The starting design is a 125-residue nanobody set against the ascorbate-specific PTS system EIIA component.

Target sequence: MNLMDSLKENNSVVLKQHASTWEEAIEACMKPLVEKNAVERSYVDAIIERTKELGPFYVLAPGLAMPHERPEMGVNKNSFSFVTLDQPVAFPDGQEVDILIGLAAVNADVHNGEAIPQIVMLFEDEDVFDKIRAAAVPEDIYKIISDAVAG

Starting nanobody: EVQLVESGGGLVQPGGSLRLSCAASGFNLRYYNMSWVRQAPGKGLEWIGRIFIAGFADYNPSLKSLVTISRDNSKNTLYLQMNSLRAEDTATYYCAKENAGPFDGSPSYYGMYYWGQGTTVTVSS

Predicted complex (target, then binder):
């Protein structure tokens, strides 16, 4: 699964969204994937419930989360979403997040071998956070991803 | 099968520096947020800091100027660098594997955290 191809296929880049709570941020993050039937509504509910149980285990860096759950909770296909918030929102444990990359993965190999490496590579350069926060249209995100892959 | 082994503790003079290591086995350290915590004799646990999956670190504000967390994914090893050590830094130091995600096909997640056995640091003048 390729990050940019998934975002284009699902039309799942949504920028500068407003959320008052971390639950609303998860809802906003997963909404494009629910609309494309890439995930079921139950998948979103499961992410929220798991966050209450375990805390925000999917925070990958300050400001960055990759919400996800087990595929049996409602994954229909491998997919990403890419959502930014107009202001950071506090997650449980007090972590503030304004960049959410939703993940639907059909198994652990997709999560560990494909999703995590792509996200870590994209955010390797600290300048990428500022570029993403300044993005105004999905094409800005595509260019940031393309530039990171090119090297 | 999950195992965390801390090392590098010992006796050190005030003002000294020390680097602690945490060797992980039974899981790939790259896929988890990892923490350092400590417990001074007769005291409760104190969180030192966390290194995120993406490689950035977050610290207890009271310790931020004294410590640095790093890792070497190729060696599956976590590090804690401590500088300008003081008597109050005398403690047993532990590394911890944070929150097991729901998405782990191995038995490496048994609960919220998994802890090592610790390494003791004594700062004595």
């Amino acid at each position: 699964m390729n990050l940019m191809d998934s975002l284009k296929e699902n039309n799942s880049v949504v920028l500068k969204q407003h959320a008052s709570t971390w639950e609303e941020a998860i809802e906003a993050c997963m909404k494009p994937l629910v609309e494309k039937n890439a995930v079921e509504r139950s998948y979103v509910d499961a992410i929220i419930e798991r966050t209450k149980e375990l805390g925000p285990f999917y925070v990958l860096a300050p400001g960055l989360a990759m919400p996800h759950e087990r595929p049996e909770m409602g994954v229909n296909k491998n997919s990403f979403s890419f959502v930014t918030l107009d202001q950071p929102v506090a997650f449980p444990d007090g972590q503030e997040v304004d960049i959410l990359i939703g993940l639907a993965a059909v198994n652990a190999d997709v999560h560990n071998g494909e999703a995590i490496p792509q996200i870590v590579m994209l955010f390797e350069d600290e300048d990428v956070f500022d570029k993403i926060r300044a993005a105004a249209v999905p094409e800005d995100i595509y260019k940031i991803i393309s530039d990171a892959v090119a090297g | 099968e999950v195992q965390l082994v801390e090392s590098g503790g010992g006796l050190v003079q005030p003002g000294g520096s020390l680097r602690l290591s945490c060797a992980a086995s039974g899981f790939n350290l790259r896929y988890y947020n990892m923490s350092w915590v400590r417990q001074a004799p007769g005291k409760g646990l104190e969180w030192i800091g966390r290194i995120f999956i993406a490689g950035f670190a977050d610290y207890n504000p009271s310790l931020k100027s004294l410590v640095t967390i790093s890792r070497d994914n190729s060696k599956n090893t976590l590090y804690l660098q401590m500088n300008s050590l003081r008597a109050e830094d005398t403690a047993t130091y532990y590394c911890a594997k944070e929150n097991a995600g729901p998405f782990d096909g191995s038995p490496s997640y048994y609960g919220m955290y998994y802890w090592g056995q610790g390494t003791t640091v004594t700062v004595s003048s």

Every structure and outcome here comes from computation, with nothing measured in a lab. Residues are numbered sequentially along each chain, not by an antibody scheme.

All three binding loops reach the target. In CDR1, Tyr31 lies against the target's Asn112 and Ile116. CDR2 covers the target's Val59 to Pro62 loop with Phe52, Ile53 and Phe56, while its Ala54 forms a backbone hydrogen bond with target Leu60. In CDR3, Pro102 and Phe103 settle along the target's His68 to Pro71 stretch. Each mutant is built from, and compared with, the best design so far, called the template.

The first mutant combines Asn33His and Gly101Tyr. Asn33 hydrogen-bonds to the backbone of target Val59, and Gly101 grazes target Phe57. Once these edits are made, the predicted interaction is severely undermined. No reliable pose emerges, so neither edit can be singled out.

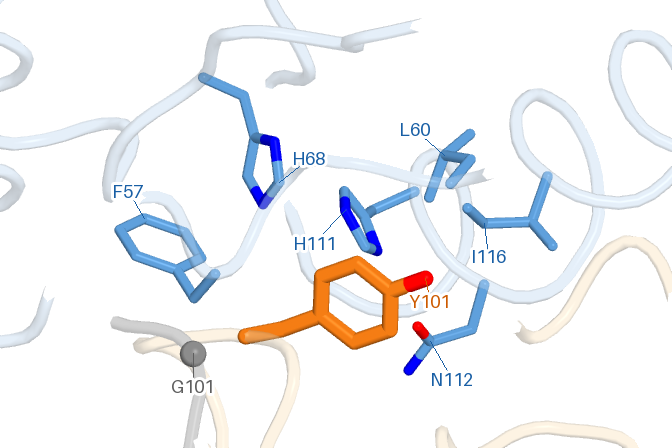
Gly101Tyr, with the old residue in gray, the new in orange, and target residues including Phe57, His68 and His111 in blue. Dashes in these pictures mark polar contacts in a single prediction; a bond that most other predictions lack is treated as absent in the text.

Next come Tyr31Pro, Phe56Trp and Phe103Leu. On the target, Tyr31 hydrogen-bonds to the Asn112 backbone, Phe56 touches Ala61, Pro62, Glu126 and Phe129, and Phe103 nestles among His68, Pro71, Asn107, Ala108 and His111. The prediction is that this is probably a worse binder. Trp56 keeps the same neighbors, but Pro31 loses steady contact, Leu103 reaches only target Arg70 and His111, and Asp58 loses its bond to target Gln95. Thinner packing may be the cause.

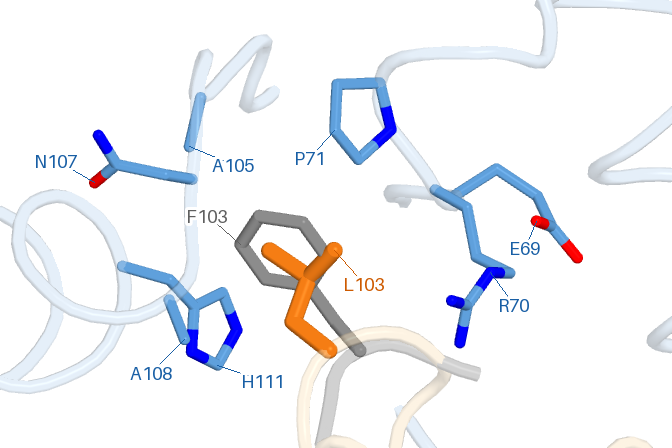
Phe103Leu near target Arg70, Pro71, Ala108 and His111.

Another mutant carries Arg30Leu, Phe52Ile and Pro102Met. Arg30 skims target Val120, Phe52 spans target Val59 to Pro62, and Pro102 rests on target Phe57, Glu69 and Arg70. This variant is predicted to bind far less tightly than the template. It has no dependable pose from which to read a cause.

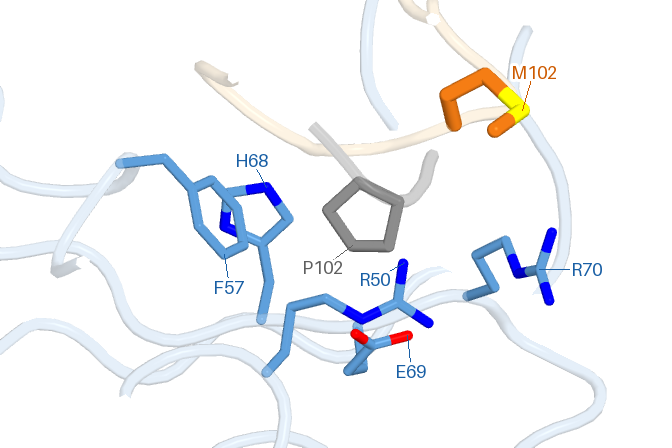
Pro102Met near target Phe57, Glu69 and Arg70.

Arg50Ile and Asp104Gly alter the periphery: the binder's Arg50 just reaches target Gln95, and its Asp104 has no lasting contact. Modelled binding shows a large loss relative to the template. The complex becomes uncertain, which the sparse original contacts do not explain.

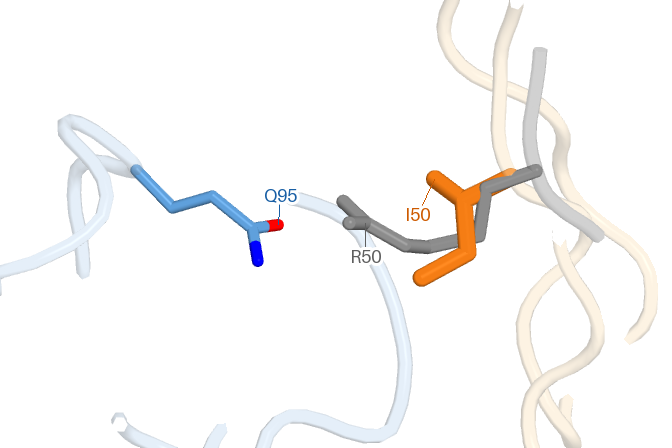
The binder's Arg50Ile beside target Gln95.

Tyr31His and Phe103His replace the rings lying against target Ile116 and His111, respectively. With both histidines in place, the computed interaction is greatly weakened. No convincing pose remains, though smaller, more polar rings may suit these patches poorly.

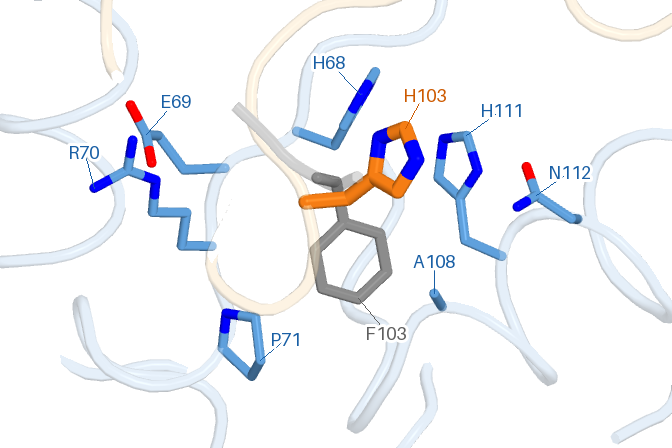
Phe103His near target His68, Pro71, Ala108 and His111.

Phe52Tyr and Ile53Leu change neighbors that both touch target Leu60. The modelling marks this as probably a weaker binder. Tyr52 adds a hydrogen bond to target Gln95 and Leu53 reaches target Val120, but Ala54 loses its backbone bond to target Leu60, and Asp58 its bond to Gln95. The new contacts apparently fail to repay those displaced.

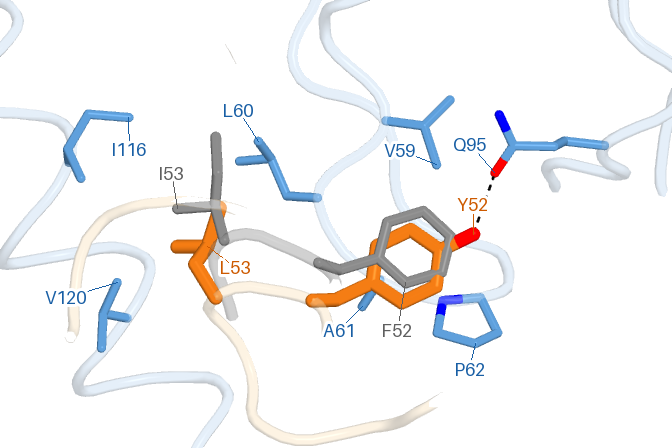
Phe52Tyr and Ile53Leu with target Val59 to Pro62, Gln95 and Val120.

The next mutant makes Asn33His, Phe56Gly and Pro102Gly, at residues touching target Val59, Pro62 and Arg70, respectively. It is expected to bind about as tightly as the template, which stays unchanged. The pose shifts, and both glycines make only glancing contact. His33 keeps the Val59 bond, His33 and Ala54 now lean on target Leu60, and Tyr31 reaches target Val120, perhaps offsetting the lost packing.

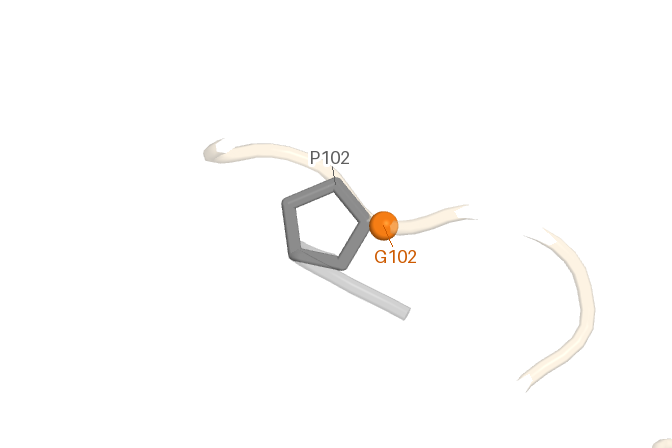
Pro102Gly, with the old binder laid onto the new pose.

Ile53Leu, Phe103Asp and Met112Ile follow. Ile53 touches target Leu60, Phe103 sits between target Pro71 and His111, and the binder's Met112 has no stable target contact. For predicted binding, the result is a loss. In a shifted pose, Leu53 adds target Val120, Asp103 merely brushes target Ala108, and Pro102 gives up its bond to target Arg70. A small charged group is probably a poor substitute for the ring.

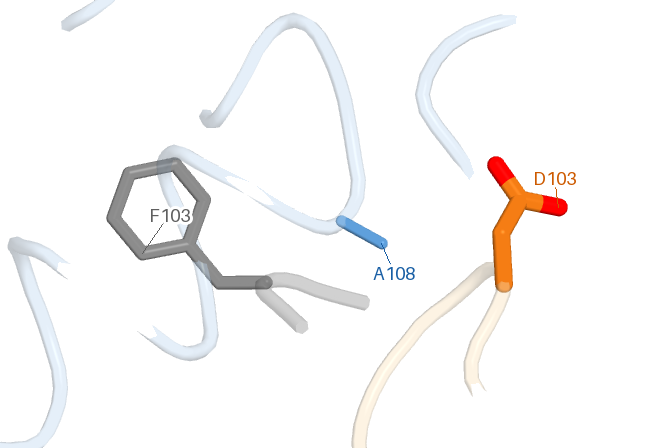
Phe103Asp beside target Ala108, with the old binder laid onto the new pose.

Ala100Leu, Gly101Tyr and Asp104Ser all fall in CDR3. Of the old residues, only Gly101 touches the target, lightly at Phe57. Once the edits are made, the predicted interaction is strengthened, and this mutant becomes the template. Leu100 lies against target Leu60 and Ile116, with a backbone hydrogen bond to target His68. Tyr101 covers target Ala108 and His111 as Phe103 sheds much of its packing, and Ser104 skims target Arg70 and Glu72. Filling unused surface plausibly helps, though Gly101Tyr also appeared in the first mutant, so context seems to matter.

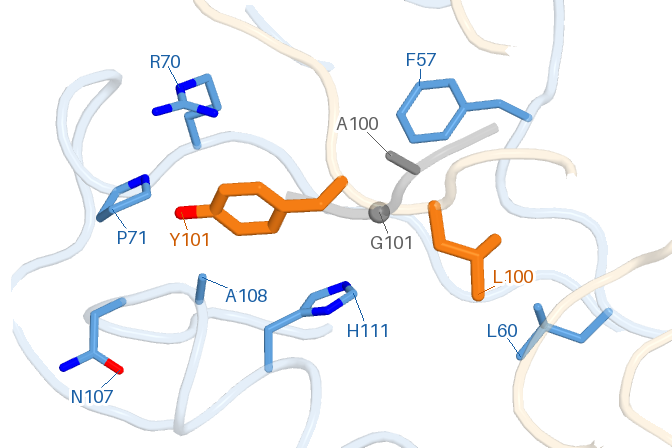
Ala100Leu and Gly101Tyr near target Leu60, Ala108 and His111, with the old binder laid onto the new pose.

Asp58Asn and Tyr101His change the partner of target Gln95 and the ring over target Ala108 and His111. By prediction, this is probably a much worse binder. His101 touches target His68 and His111 and hydrogen-bonds to target Asn112, but Asn58 lets go of Gln95. Losing either the carboxylate, a strong hydrogen-bond acceptor, or the larger ring could be responsible.

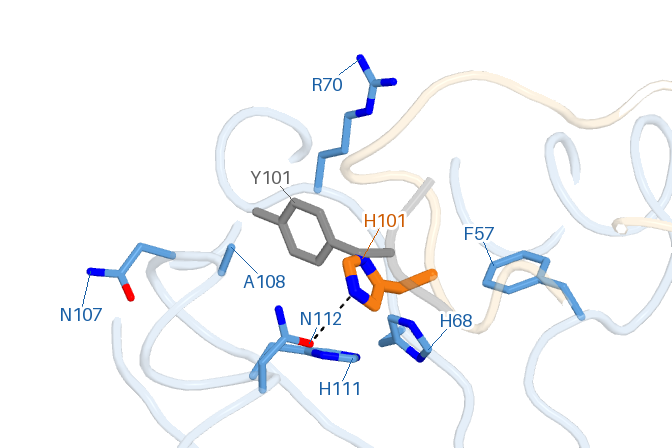
Tyr101His near target His68, Ala108, His111 and Asn112.

Tyr31Phe, Pro102Leu and Gly105Tyr come together. In this template, Tyr31 rests on target Ile116, Pro117 and Val120, Pro102 meets target Arg50, Phe57 and Glu69, and Gly105 has no steady partner. The variant is computed to bind far less tightly. Phe31 keeps its contacts and Tyr105 grazes target Arg70, but Leu102 packs only against Phe57, and the bond to target Gln95 disappears. Leucine may fit this turn less well than compact proline.

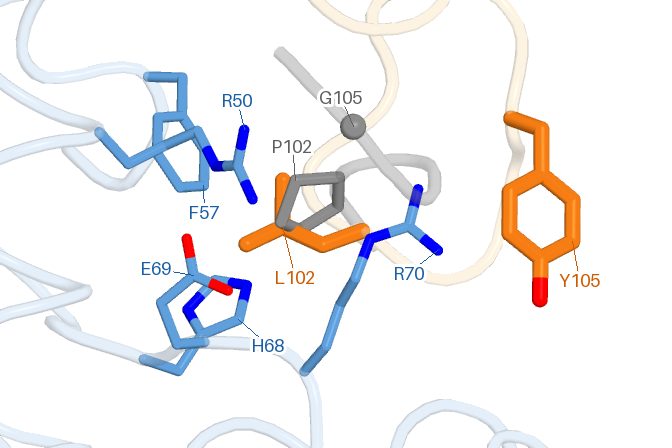
Pro102Leu and Gly105Tyr near target Arg50, Phe57, Glu69 and Arg70.

Then come Arg30Gln, Ser104Tyr and Ser108Ala. Arg30 now forms a salt bridge with target Glu124, while Ser104 brushes target Arg70 and Glu72, and Ser108 target Leu54. Predicted binding shows a steep loss. Tyr104 lies against Arg70 and the new alanine still skims Leu54, but Gln30 has no lasting contact. The missing charge pair is a reasonable suspect.

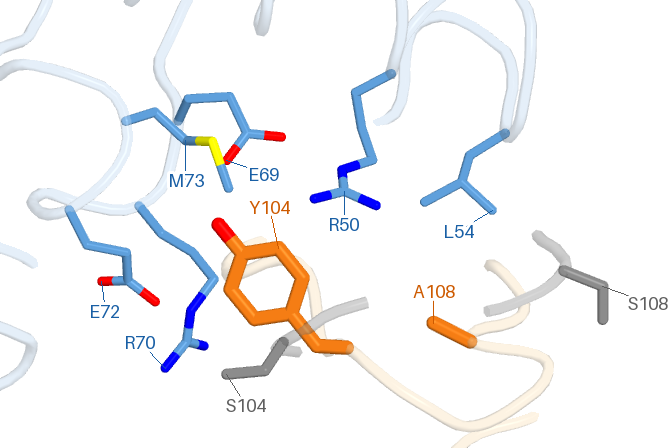
Ser104Tyr and Ser108Ala near target Leu54, Arg70 and Glu72.

Among Leu100Phe, Ser106Arg and Tyr109Asp, only the first changes a steady contact, with target Leu60, Ile116 and His68. With these edits, the modelled interaction is undermined. Phe100 keeps those partners, but Ala54 loses its backbone bond to Leu60, and Pro102 trades target Arg50 and Phe57 for Arg70. The bulkier ring may nudge nearby loops, although the two new charges could also matter.

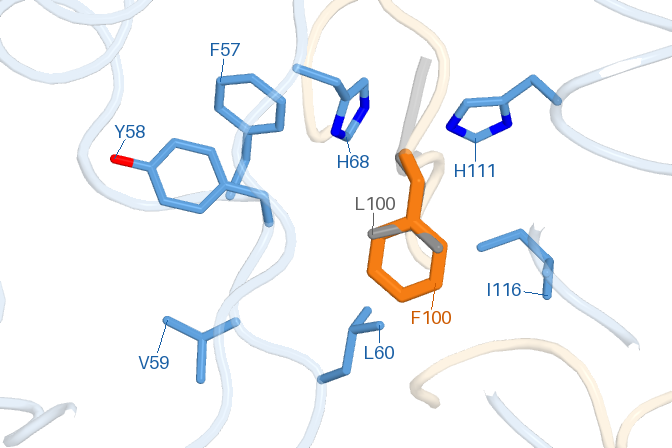
Leu100Phe near target Leu60, His68 and Ile116.

Tyr31Lys and Asn33Tyr alter the ring on target Ile116, Pro117 and Val120 and the hydrogen bond to target Val59. The prediction points to a much poorer binder. No trustworthy pose is found; a charge on a hydrophobic patch and crowding at position 33 are both possible reasons.

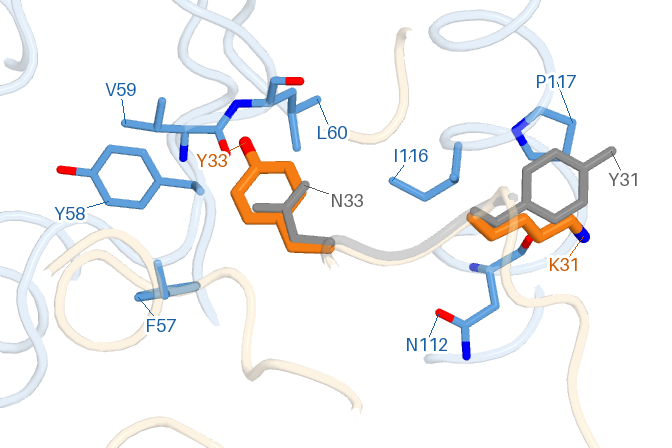
Asn33Tyr and Tyr31Lys near target Val59, Ile116 and Pro117, with the mutant laid onto the earlier design's pose.

Ala54Val and Asp58Glu each enlarge a CDR2 residue. Ala54 bonds backbone to backbone with target Leu60, and Asp58 hydrogen-bonds to target Gln95. This variant is predicted to bind more tightly, and it becomes the template. Both bonds survive, and Val54 adds contact with target Ala61, Phe123 and Phe129. Extra hydrophobic burial likely helps, though the edits are not tested separately.

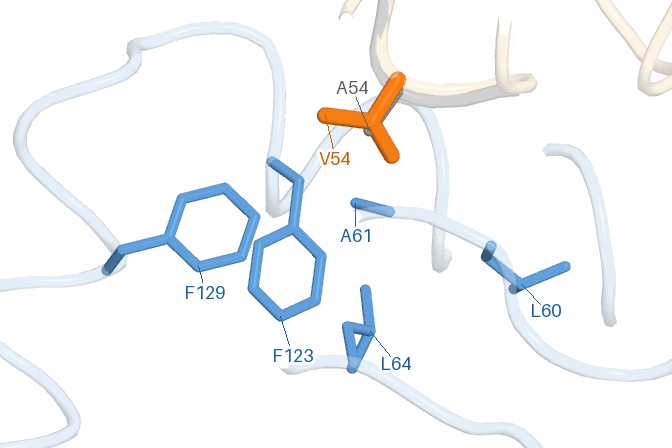
Ala54Val near target Leu60, Ala61, Phe123 and Phe129.

Phe52Val, Val54Phe and Leu100Tyr redistribute bulk among residues that all contact target Leu60. Computed binding shows a large loss against the template. In a shifted pose, Val52 retains only Leu60, Phe54 reaches target Leu64 and Ile119 but lacks the backbone bond, and Tyr100 turns toward target Ala108, His111 and Asn112. Asn33 loses its bond to target Val59, and Glu58 ends up near the like-charged target Asp93. The new shapes seem to push the binder out of register.

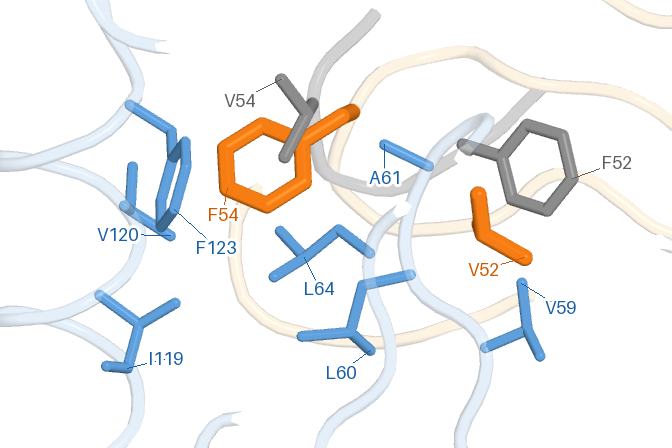
Val54Phe and Phe52Val near target Leu60, Leu64, Ile119 and Phe123.

Another mutant joins Tyr31Ile, Ile53Asn and Ser106His. Tyr31 and Ile53 share target Val120, Ile53 also touches target Leu60, and Ser106 has no steady contact. Once these edits are made, the expected interaction is sharply weakened. There is no reliable pose, but polar asparagine would plausibly be unwelcome on this greasy surface.

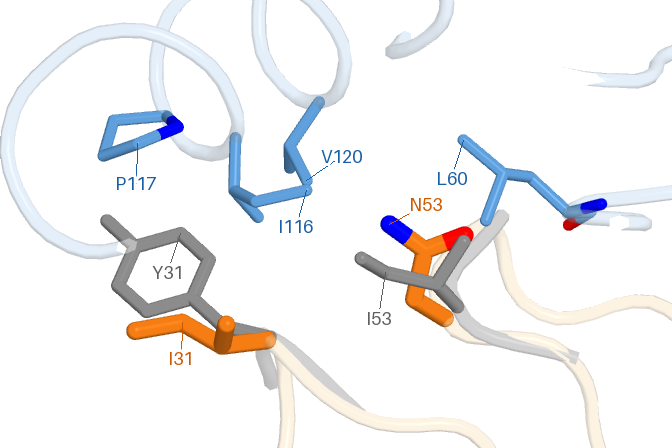
Tyr31Ile and Ile53Asn near target Leu60, Ile116 and Val120, with the mutant laid onto the earlier design's pose.

Asn33His returns alongside Tyr109Phe. Asn33 holds the backbone of target Val59, while Tyr109 has no consistent partner. This is predicted to be a worse binder. His33 keeps the bond and adds contact with target Leu60, but Phe52 leaves Val59 and Val54 loses its backbone bond to Leu60. Histidine may crowd CDR2 here, a cost that the earlier mutant with two new glycines perhaps absorbed by shifting.

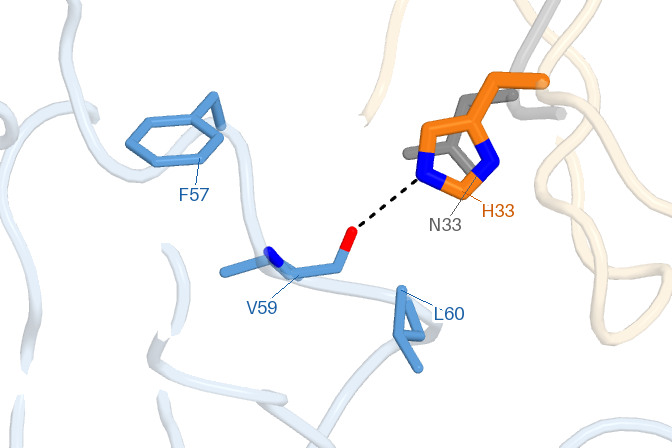
Asn33His near target Phe57, Val59 and Leu60.

The best design overall carries Ala54Val, Asp58Glu, Ala100Leu, Gly101Tyr and Asp104Ser. It is predicted to bind far better than the start, with moderate confidence in the modelled interface.

Final sequence: EVQLVESGGGLVQPGGSLRLSCAASGFNLRYYNMSWVRQAPGKGLEWIGRIFIVGFAEYNPSLKSLVTISRDNSKNTLYLQMNSLRAEDTATYYCAKENLYPFSGSPSYYGMYYWGQGTTVTVSS

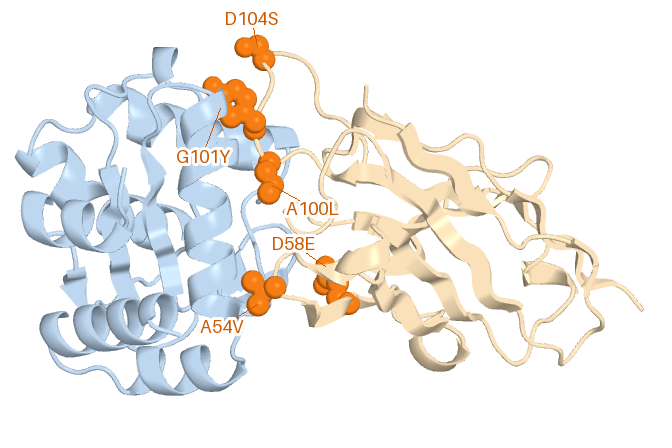
The whole final complex, with the target pale blue, the binder pale orange, and side chains that differ from the start as orange spheres.

The predictions favor a binder that wraps the target's Val59 to Pro62 loop in well-sized hydrophobic side chains: Phe52, Ile53, Val54, Phe56 and Leu100. They also favor aromatic cover on either side, with Tyr31 on target Ile116, Pro117 and Val120 and Tyr101 on target Ala108 and His111, next to a compact Pro102. The preferred polar anchors are Asn33 for the target's Val59 backbone, an acid at 58 for target Gln95, and Arg30 for target Glu124.

Because the edits come in groups, each preference is an inference. Still, the predictions argue against small or charged replacements for the binder's Tyr31, polar residues on the target's hydrophobic patches, and large rings at binder positions 54 and 100. Above all, they favor adding packing while preserving the backbone bond between binder position 54 and target Leu60, since every mutant seen to lose it fares worse.